Substitutions in a minibinder against a bacterial CENP-V/GFA domain-containing protein

The target was a CENP-V/GFA domain-containing protein from bacteria.

Target sequence: MKTIRYKGGCLCGRIRFIAKGEPRFPHTCSCGMCQRHSGGLTLCWVEFDKEAVEWVGEGGLPALYRASAQSSRAFCSTCGSSLGAIDDAPTVGLLLGCFDAKGEQALRPAYHSFVSSRPRWWKIGPLALSERL

Starting binder sequence: GELQEEYDREYAESQLFRLMMKQGMKPDEAGLLDLPYDGKNMSPEQKEAVKNSPEYPLFQKHFYFDKNGELNPKQ

Here is the predicted structure of the unmutated complex.
Amino acid sequence: MKTIRYKGGCLCGRIRFIAKGEPRFPHTCSCGMCQRHSGGLTLCWVEFDKEAVEWVGEGGLPALYRASAQSSRAFCSTCGSSLGAIDDAPTVGLLLGCFDAKGEQALRPAYHSFVSSRPRWWKIGPLALSERL
Amino acid sequence: GELQEEYDREYAESQLFRLMMKQGMKPDEAGLLDLPYDGKNMSPEQKEAVKNSPEYPLFQKHFYFDKNGELNPKQ
């Protein structure tokens, strides 16, 4: 059986990843930590087991900032790109904007979270899958 | 400080989202997922899952069950 591989990285290309297997909990998040970490109002996330993510770029591992007691935000120290979050738990969150092939169905957000934390004028679209693409 | 407390709460809430989805909570038709503190709709199975989860010590730092058995954020 072949394992599906998802590739991505930072703006400058020094930090690169290969994430293997089934993506988990693809979603958007508009919480305050996400907003301050990225400068964006809403981020798109997908999760993988830590062992399923290899860091393969010339810059090695991303830099980490301990944003909460349980989790660190991952970024490129050269270009500043936000790459994700590395938890104390066995989970890595990766930002969909860093993926090379963002249109894969398995990466499509399934829900919006922390929607009350966005400015009221900031609209995010419905995620209903009633229409075929 | 205050930002750290905010971030710790947001992390705990994100873990609660994941647990509730594992226990059958679904987003609405627009894809919105609300935490069950509004949340008087939490099933007995969901409440038990919270209390039995490995994350329960984390949840206890940020939430409590009120006298009616409903989950609420701490101030």

Nothing was measured at the bench; all structures and all effects on binding are computational predictions.

Under A30V/P36S, predicted binding to the target was preserved. In the binder's loop, Ala30 had formed a main-chain hydrogen bond with target Leu127, whereas Val30 only grazed target His112. Position 36, in the binder's second helix, made no lasting contact as either proline or serine. The bond to Leu127 therefore appeared dispensable, and the starting design remained the parent.

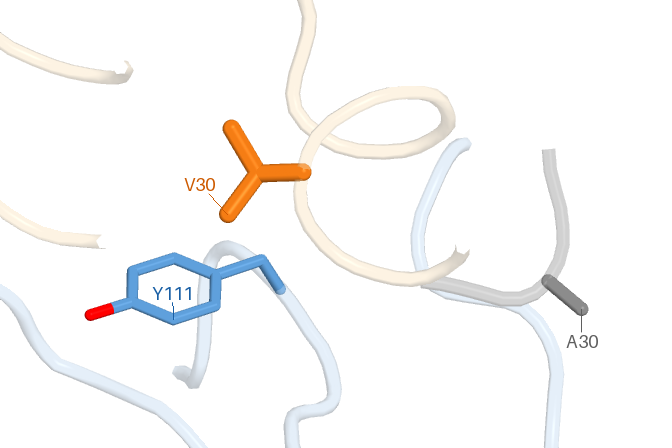
A30V near target Tyr111, with the old binder overlaid on the new pose, the old side chain in gray, the new one in orange and the target in blue. These views use one predicted model apiece and draw its polar contacts as dashes; some don't hold up in repeat predictions, and the text doesn't count them.

E55D, applied to this binder, yielded a mutant predicted to be equivalent to the parent. Position 55 lies in the fourth helix, and neither glutamate nor the shorter aspartate, which has the same charge, engaged the target consistently. The substitution was not kept.

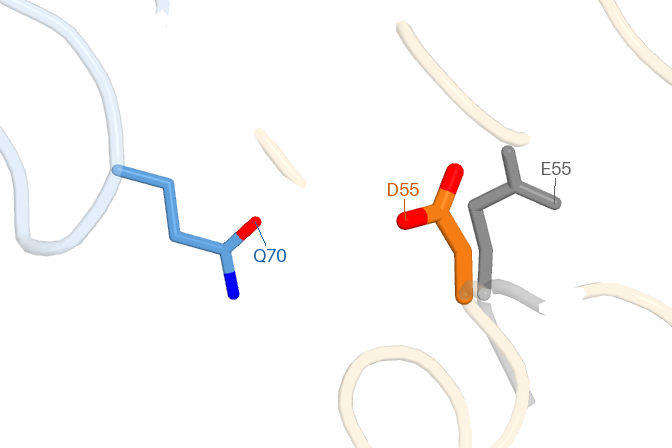
E55D on the binder, shown with target Gln70.

The Y11I mutant looked like a step backward in the predictions. Tyr11, in the binder's first helix, had rested against target Gln70, Ser71 and Asp87, a polar patch well suited to a flat ring bearing a hydroxyl. With isoleucine the binder could not be placed reliably, so its new contacts were unknown. A shorter, wholly nonpolar side chain probably could not cover that patch, and Tyr11 was retained.

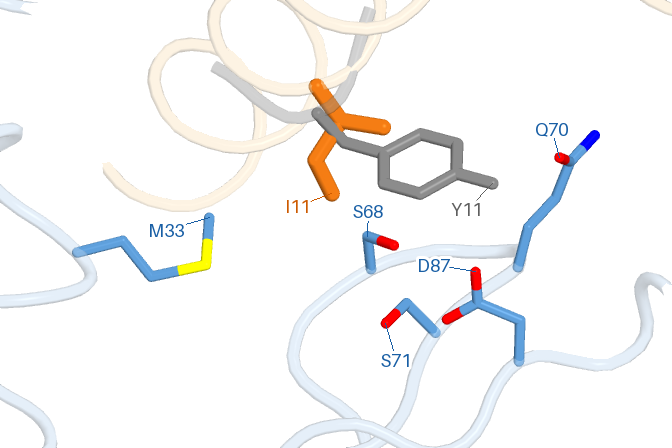
Y11I with target Met33, Ser68, Gln70, Ser71 and Asp87.

Once L58Y was made, the binder was expected to grip the target about as tightly as the parent did. Leu58, in the fourth helix, had only brushed target Gln70, and the larger tyrosine settled against it. Elsewhere, binder Phe17 lost its contact with target Ser113. The two changes may have offset each other, and the parent was unchanged.

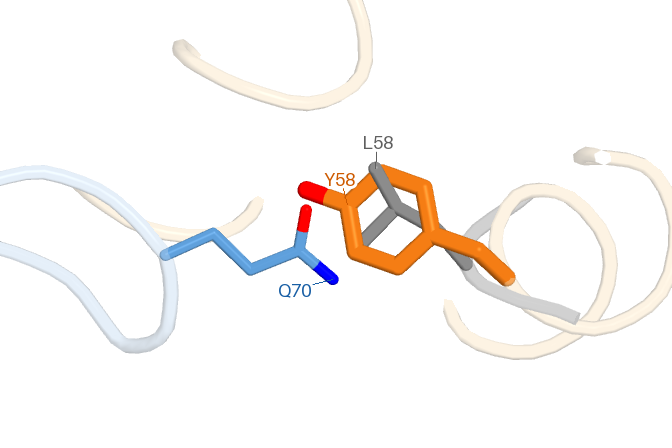
L58Y beside target Gln70.

For the L32V mutant, the computed result was a gain in binding over the parent. Leu32, in the binder's loop, had lain against target His112 and Val115, and valine touched the same residues, so the contacts did not explain the gain. One possibility is that the β-branched valine favored an extended backbone, which would help its neighbors Gly31 and Leu33 pair with the target strand at His112. This mutant became the parent.

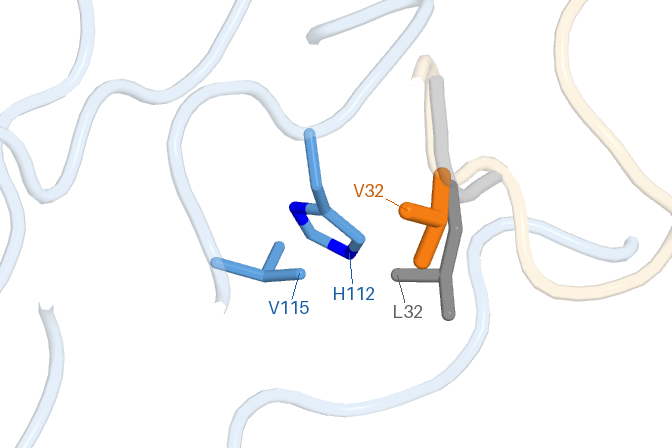
L32V with target His112 and Val115.

With L33S in place, predicted binding fell. Binder Leu33 had both leaned on the ring of target Tyr111 and formed a main-chain hydrogen bond with target His112. Serine kept neither interaction and made only glancing contact with target His112 and Ser113, while binder Val32 also came away from His112. New hydrogen bonds from binder Asp34 to the backbone of target Val115 and Ser116 did not compensate. The hydrophobic leucine probably held the loop in register with the strand, and it was retained.

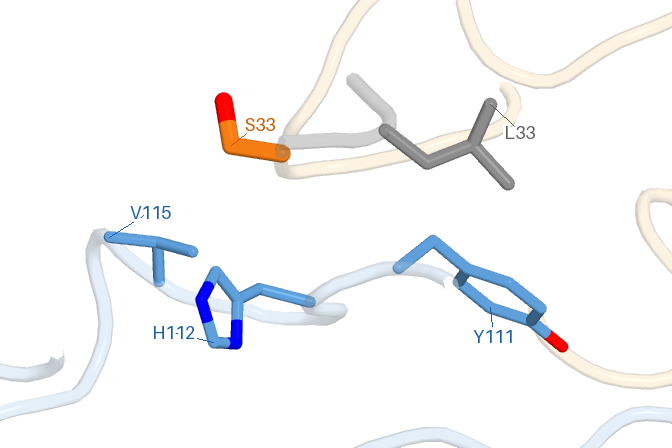
L33S with target Tyr111, His112 and Val115.

Modelled binding under F17R/R18K was improved. In the first helix, Arg17 kept the contacts of Phe17 with target Ser113 and Phe114 and also reached target Tyr111. Lys18, like the arginine before it, lay against target Phe25 and formed a salt bridge with target Glu47, but it also fitted snugly against that glutamate. Binder Lys22 gained contact with Phe25, while the loop lost the bond from Ala30 to target Leu127 and the contact from Val32 to target His112. Because the substitutions were made together, neither could be credited alone. Both were carried forward.

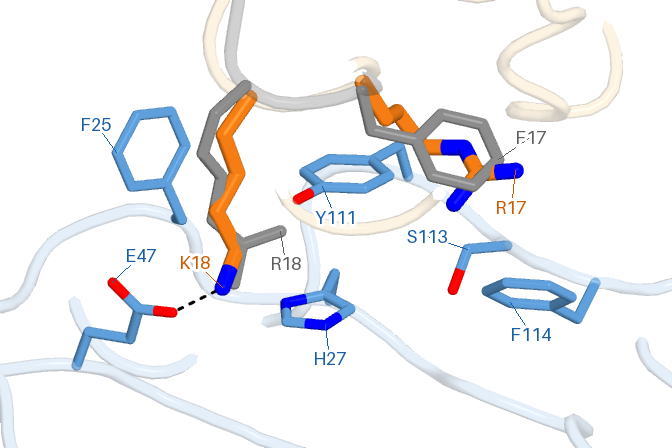
F17R/R18K with target Phe25, His27, Glu47, Tyr111, Ser113 and Phe114.

Applied to this new parent, R17Q yielded a binder predicted to be tighter. Arg17 had stretched across target Tyr111, Ser113 and Phe114, and glutamine exchanged those contacts for a hydrogen bond to Ser113. A neutral amide may have suited this uncharged, largely aromatic surface better than a charged group that is costly to strip of water. Gln17 was carried forward.

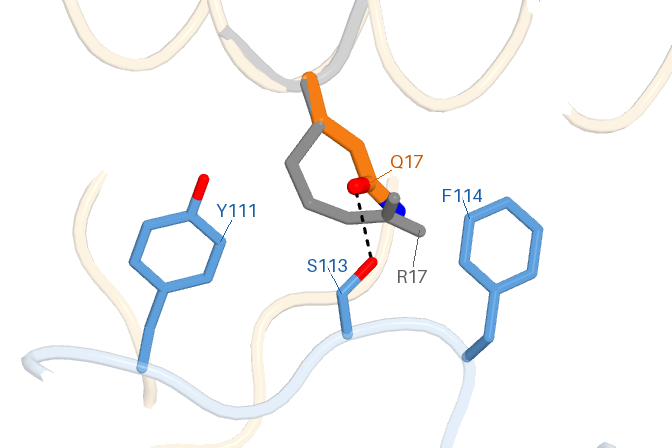
R17Q with target Tyr111, Ser113 and Phe114.

The G31N mutant looked like a large step backward in predicted binding. In the loop, Asn31 kept the main-chain hydrogen bond that Gly31 had made with target His112 and added contact with target Leu127, so the contacts did not account for the loss. Glycine adopts backbone angles and fits spaces that other residues tolerate poorly, and a side chain here may have strained the loop where it met the target strand. Gly31 was retained.

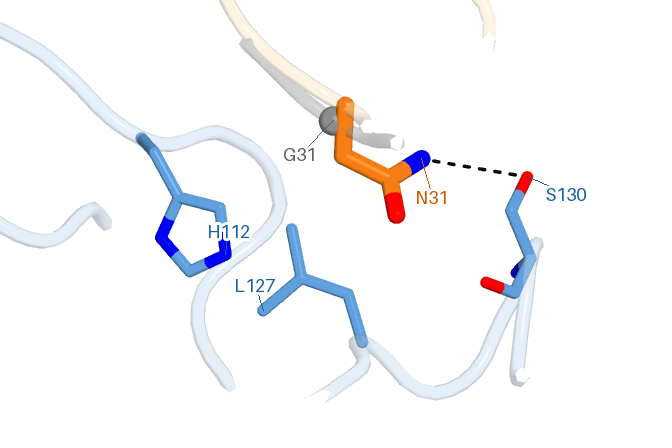
G31N with target His112, Leu127 and Ser130.

When E55D was made again, now in the parent carrying Gln17, Lys18 and Val32, the binder was predicted to hold the target about as firmly as before. Glutamate and aspartate each only skimmed target Gln70, consistent with a position at the rim of the interface. The substitution was set aside.

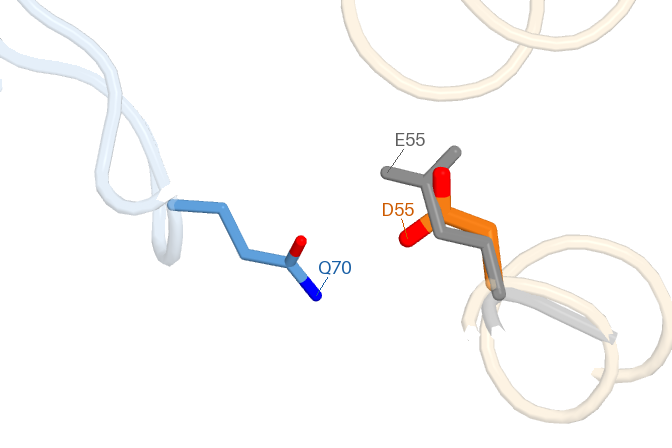
E55D in the vicinity of target Gln70.

For K22E, the computed result was parity with the parent. Lys22, late in the first helix, had lain against target Phe25, and glutamate did the same, while binder Lys18 sat more closely against target Glu47 than it did in the parent. Tolerance of a charge reversal suggested that the ring of Phe25 met the aliphatic stem common to both side chains. Lys22 stayed.

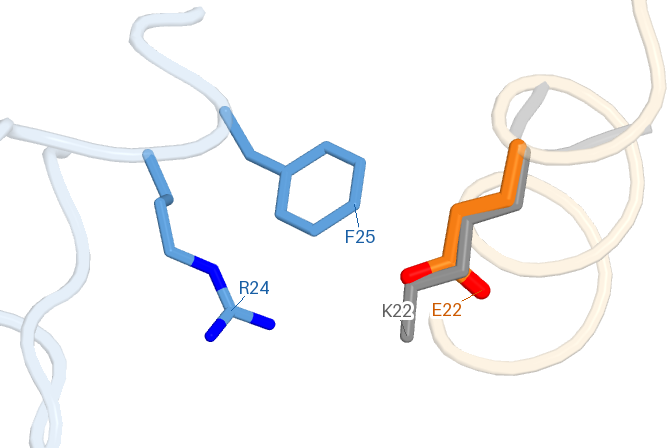
K22E with target Arg24 and Phe25.

With Y7V in place, modelled binding dropped. Tyr7, in the first helix, had spanned target Met33 and Ala67, but valine reached only Met33. Binder Glu6 also lost its salt bridge with target Arg36, binder Asp8 its hydrogen bond to the backbone of target Ala69, and binder Glu10 its close fit against Met33. A new contact between binder Leu3 and Arg36 did not make up the difference. The large ring probably seated this end of the helix so that its polar neighbors could reach their partners, and Tyr7 was retained.

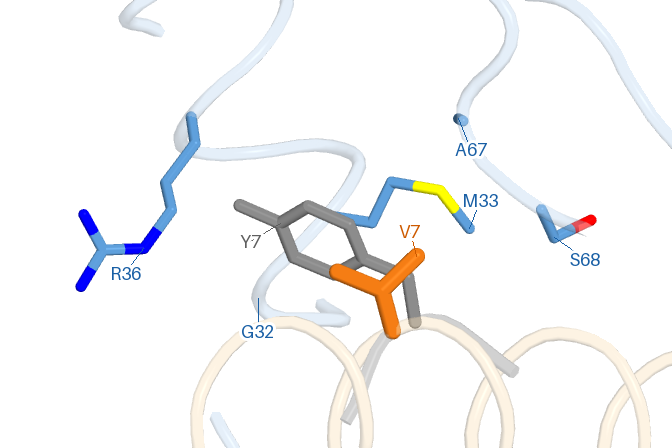
Y7V with target Gly32, Met33, Arg36, Ala67 and Ser68.

Predicted binding was maintained under Q17N. Asparagine, a methylene shorter than glutamine, lost the hydrogen bond to target Ser113 and made only light contact with that residue and target Tyr111. Meanwhile, binder Asp34 came against target Ser113 and Phe114 and hydrogen-bonded to the backbone of the latter, which may have balanced the loss. The parent kept Gln17.

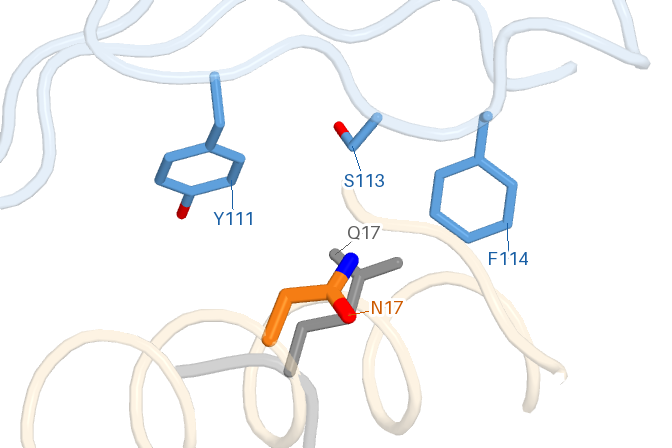
Q17N with target Tyr111, Ser113 and Phe114.

M21L yielded a binder computed to be on a par with the parent. Met21, in the first helix, had contacted the rings of target Phe25 and Tyr111, and leucine reached both as well. This aromatic site appeared to accept either medium-sized hydrophobic side chain. The substitution was not adopted.

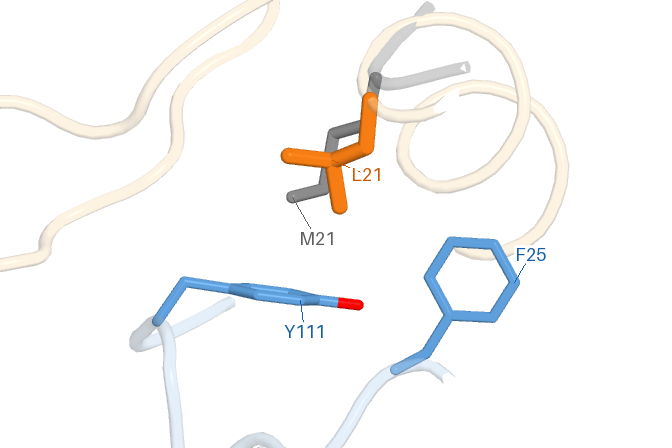
M21L with target Phe25 and Tyr111.

The Q15R mutant looked neither better nor worse in the predictions. Gln15, in the first helix, had made marginal contact with target Asp87, whereas arginine formed a salt bridge with target Glu47. That glutamate was already paired with binder Lys18, which may be why another positive partner added little. Gln15 stayed.

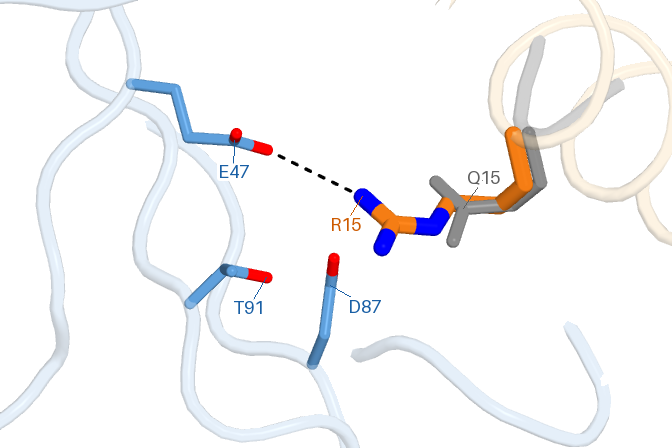
Q15R with target Glu47, Asp87 and Thr91.

Once Q17F/D38I was made, the binder was expected to grip the target more tightly than the parent did. Restoring phenylalanine at position 17 replaced the hydrogen bond to target Ser113 with a ring lying across target Tyr111, Ser113 and Phe114. It covered the same residues as arginine had, but without a charge, a plausible advantage on this surface. Position 38, in the second helix, had no persistent target contact before or after, and binder Glu10 fitted less closely against target Gly32. An indirect effect of Ile38 on the binder's fold or charge could not be excluded, so the gain belonged to the pair, and both were kept.

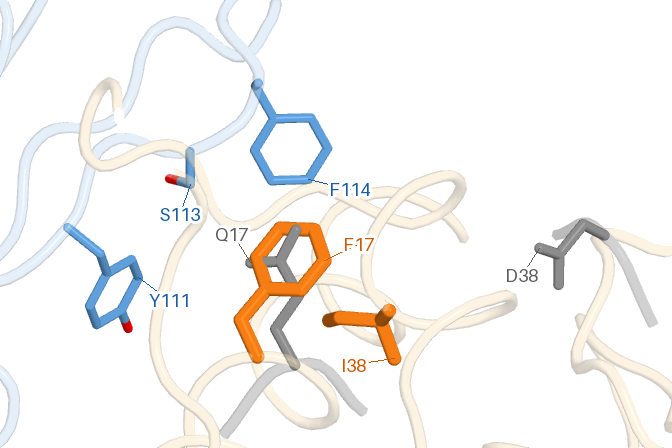
The Q17F/D38I mutant with target Tyr111, Ser113 and Phe114.

This mutant was the best of the series and differed from the start by R18K/L32V/D38I. Its predicted binding was far better than that of the starting design, and its interface was modelled with confidence.

Final binder sequence: GELQEEYDREYAESQLFKLMMKQGMKPDEAGVLDLPYIGKNMSPEQKEAVKNSPEYPLFQKHFYFDKNGELNPKQ

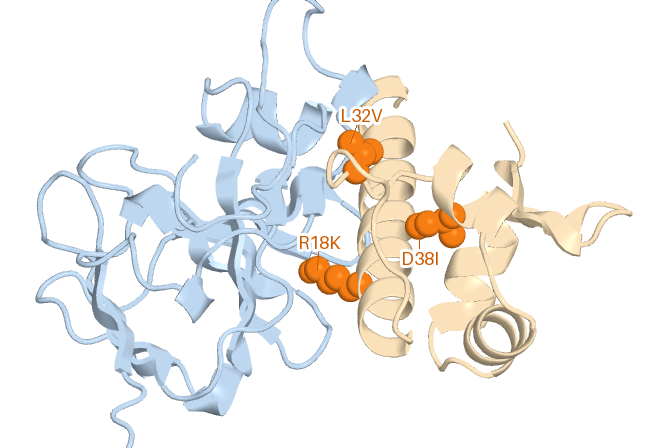
The whole final complex, with the target in pale blue, the binder in pale orange and the side chains that differ from the start as orange spheres.

Overall, the predictions favored a binder that engaged this target through its first helix and the following loop. Early in the helix they favored large aromatic side chains, with Tyr7 against target Met33 and Ala67, and Tyr11 against target Gln70, Ser71 and Asp87. Around these, binder Gln4, Asp8 and Glu10 hydrogen-bonded to the target backbone and binder Glu6 paired with target Arg36, although none of these polar positions was varied.

Farther along the helix, the target patch of Tyr111, Ser113 and Phe114 appeared to prefer an uncharged residue at binder position 17. Glutamine outranked arginine, asparagine matched glutamine, and phenylalanine was present in the best design, together with Ile38. That design also placed a positive Lys18 at target Glu47 and a hydrophobic residue at position 21, where methionine and leucine served equally against target Phe25 and Tyr111.

In the binder's loop, the predictions favored glycine at 31, valine over leucine at 32 and a hydrophobic leucine at 33, with the backbone paired to target His112. They argued most strongly against asparagine at 31, and also against serine at 33 and smaller aliphatic residues in place of Tyr7 or Tyr11. Added contacts from binder positions 15 and 58, charge reversal at 22 and a shorter acid at 55 brought no predicted benefit.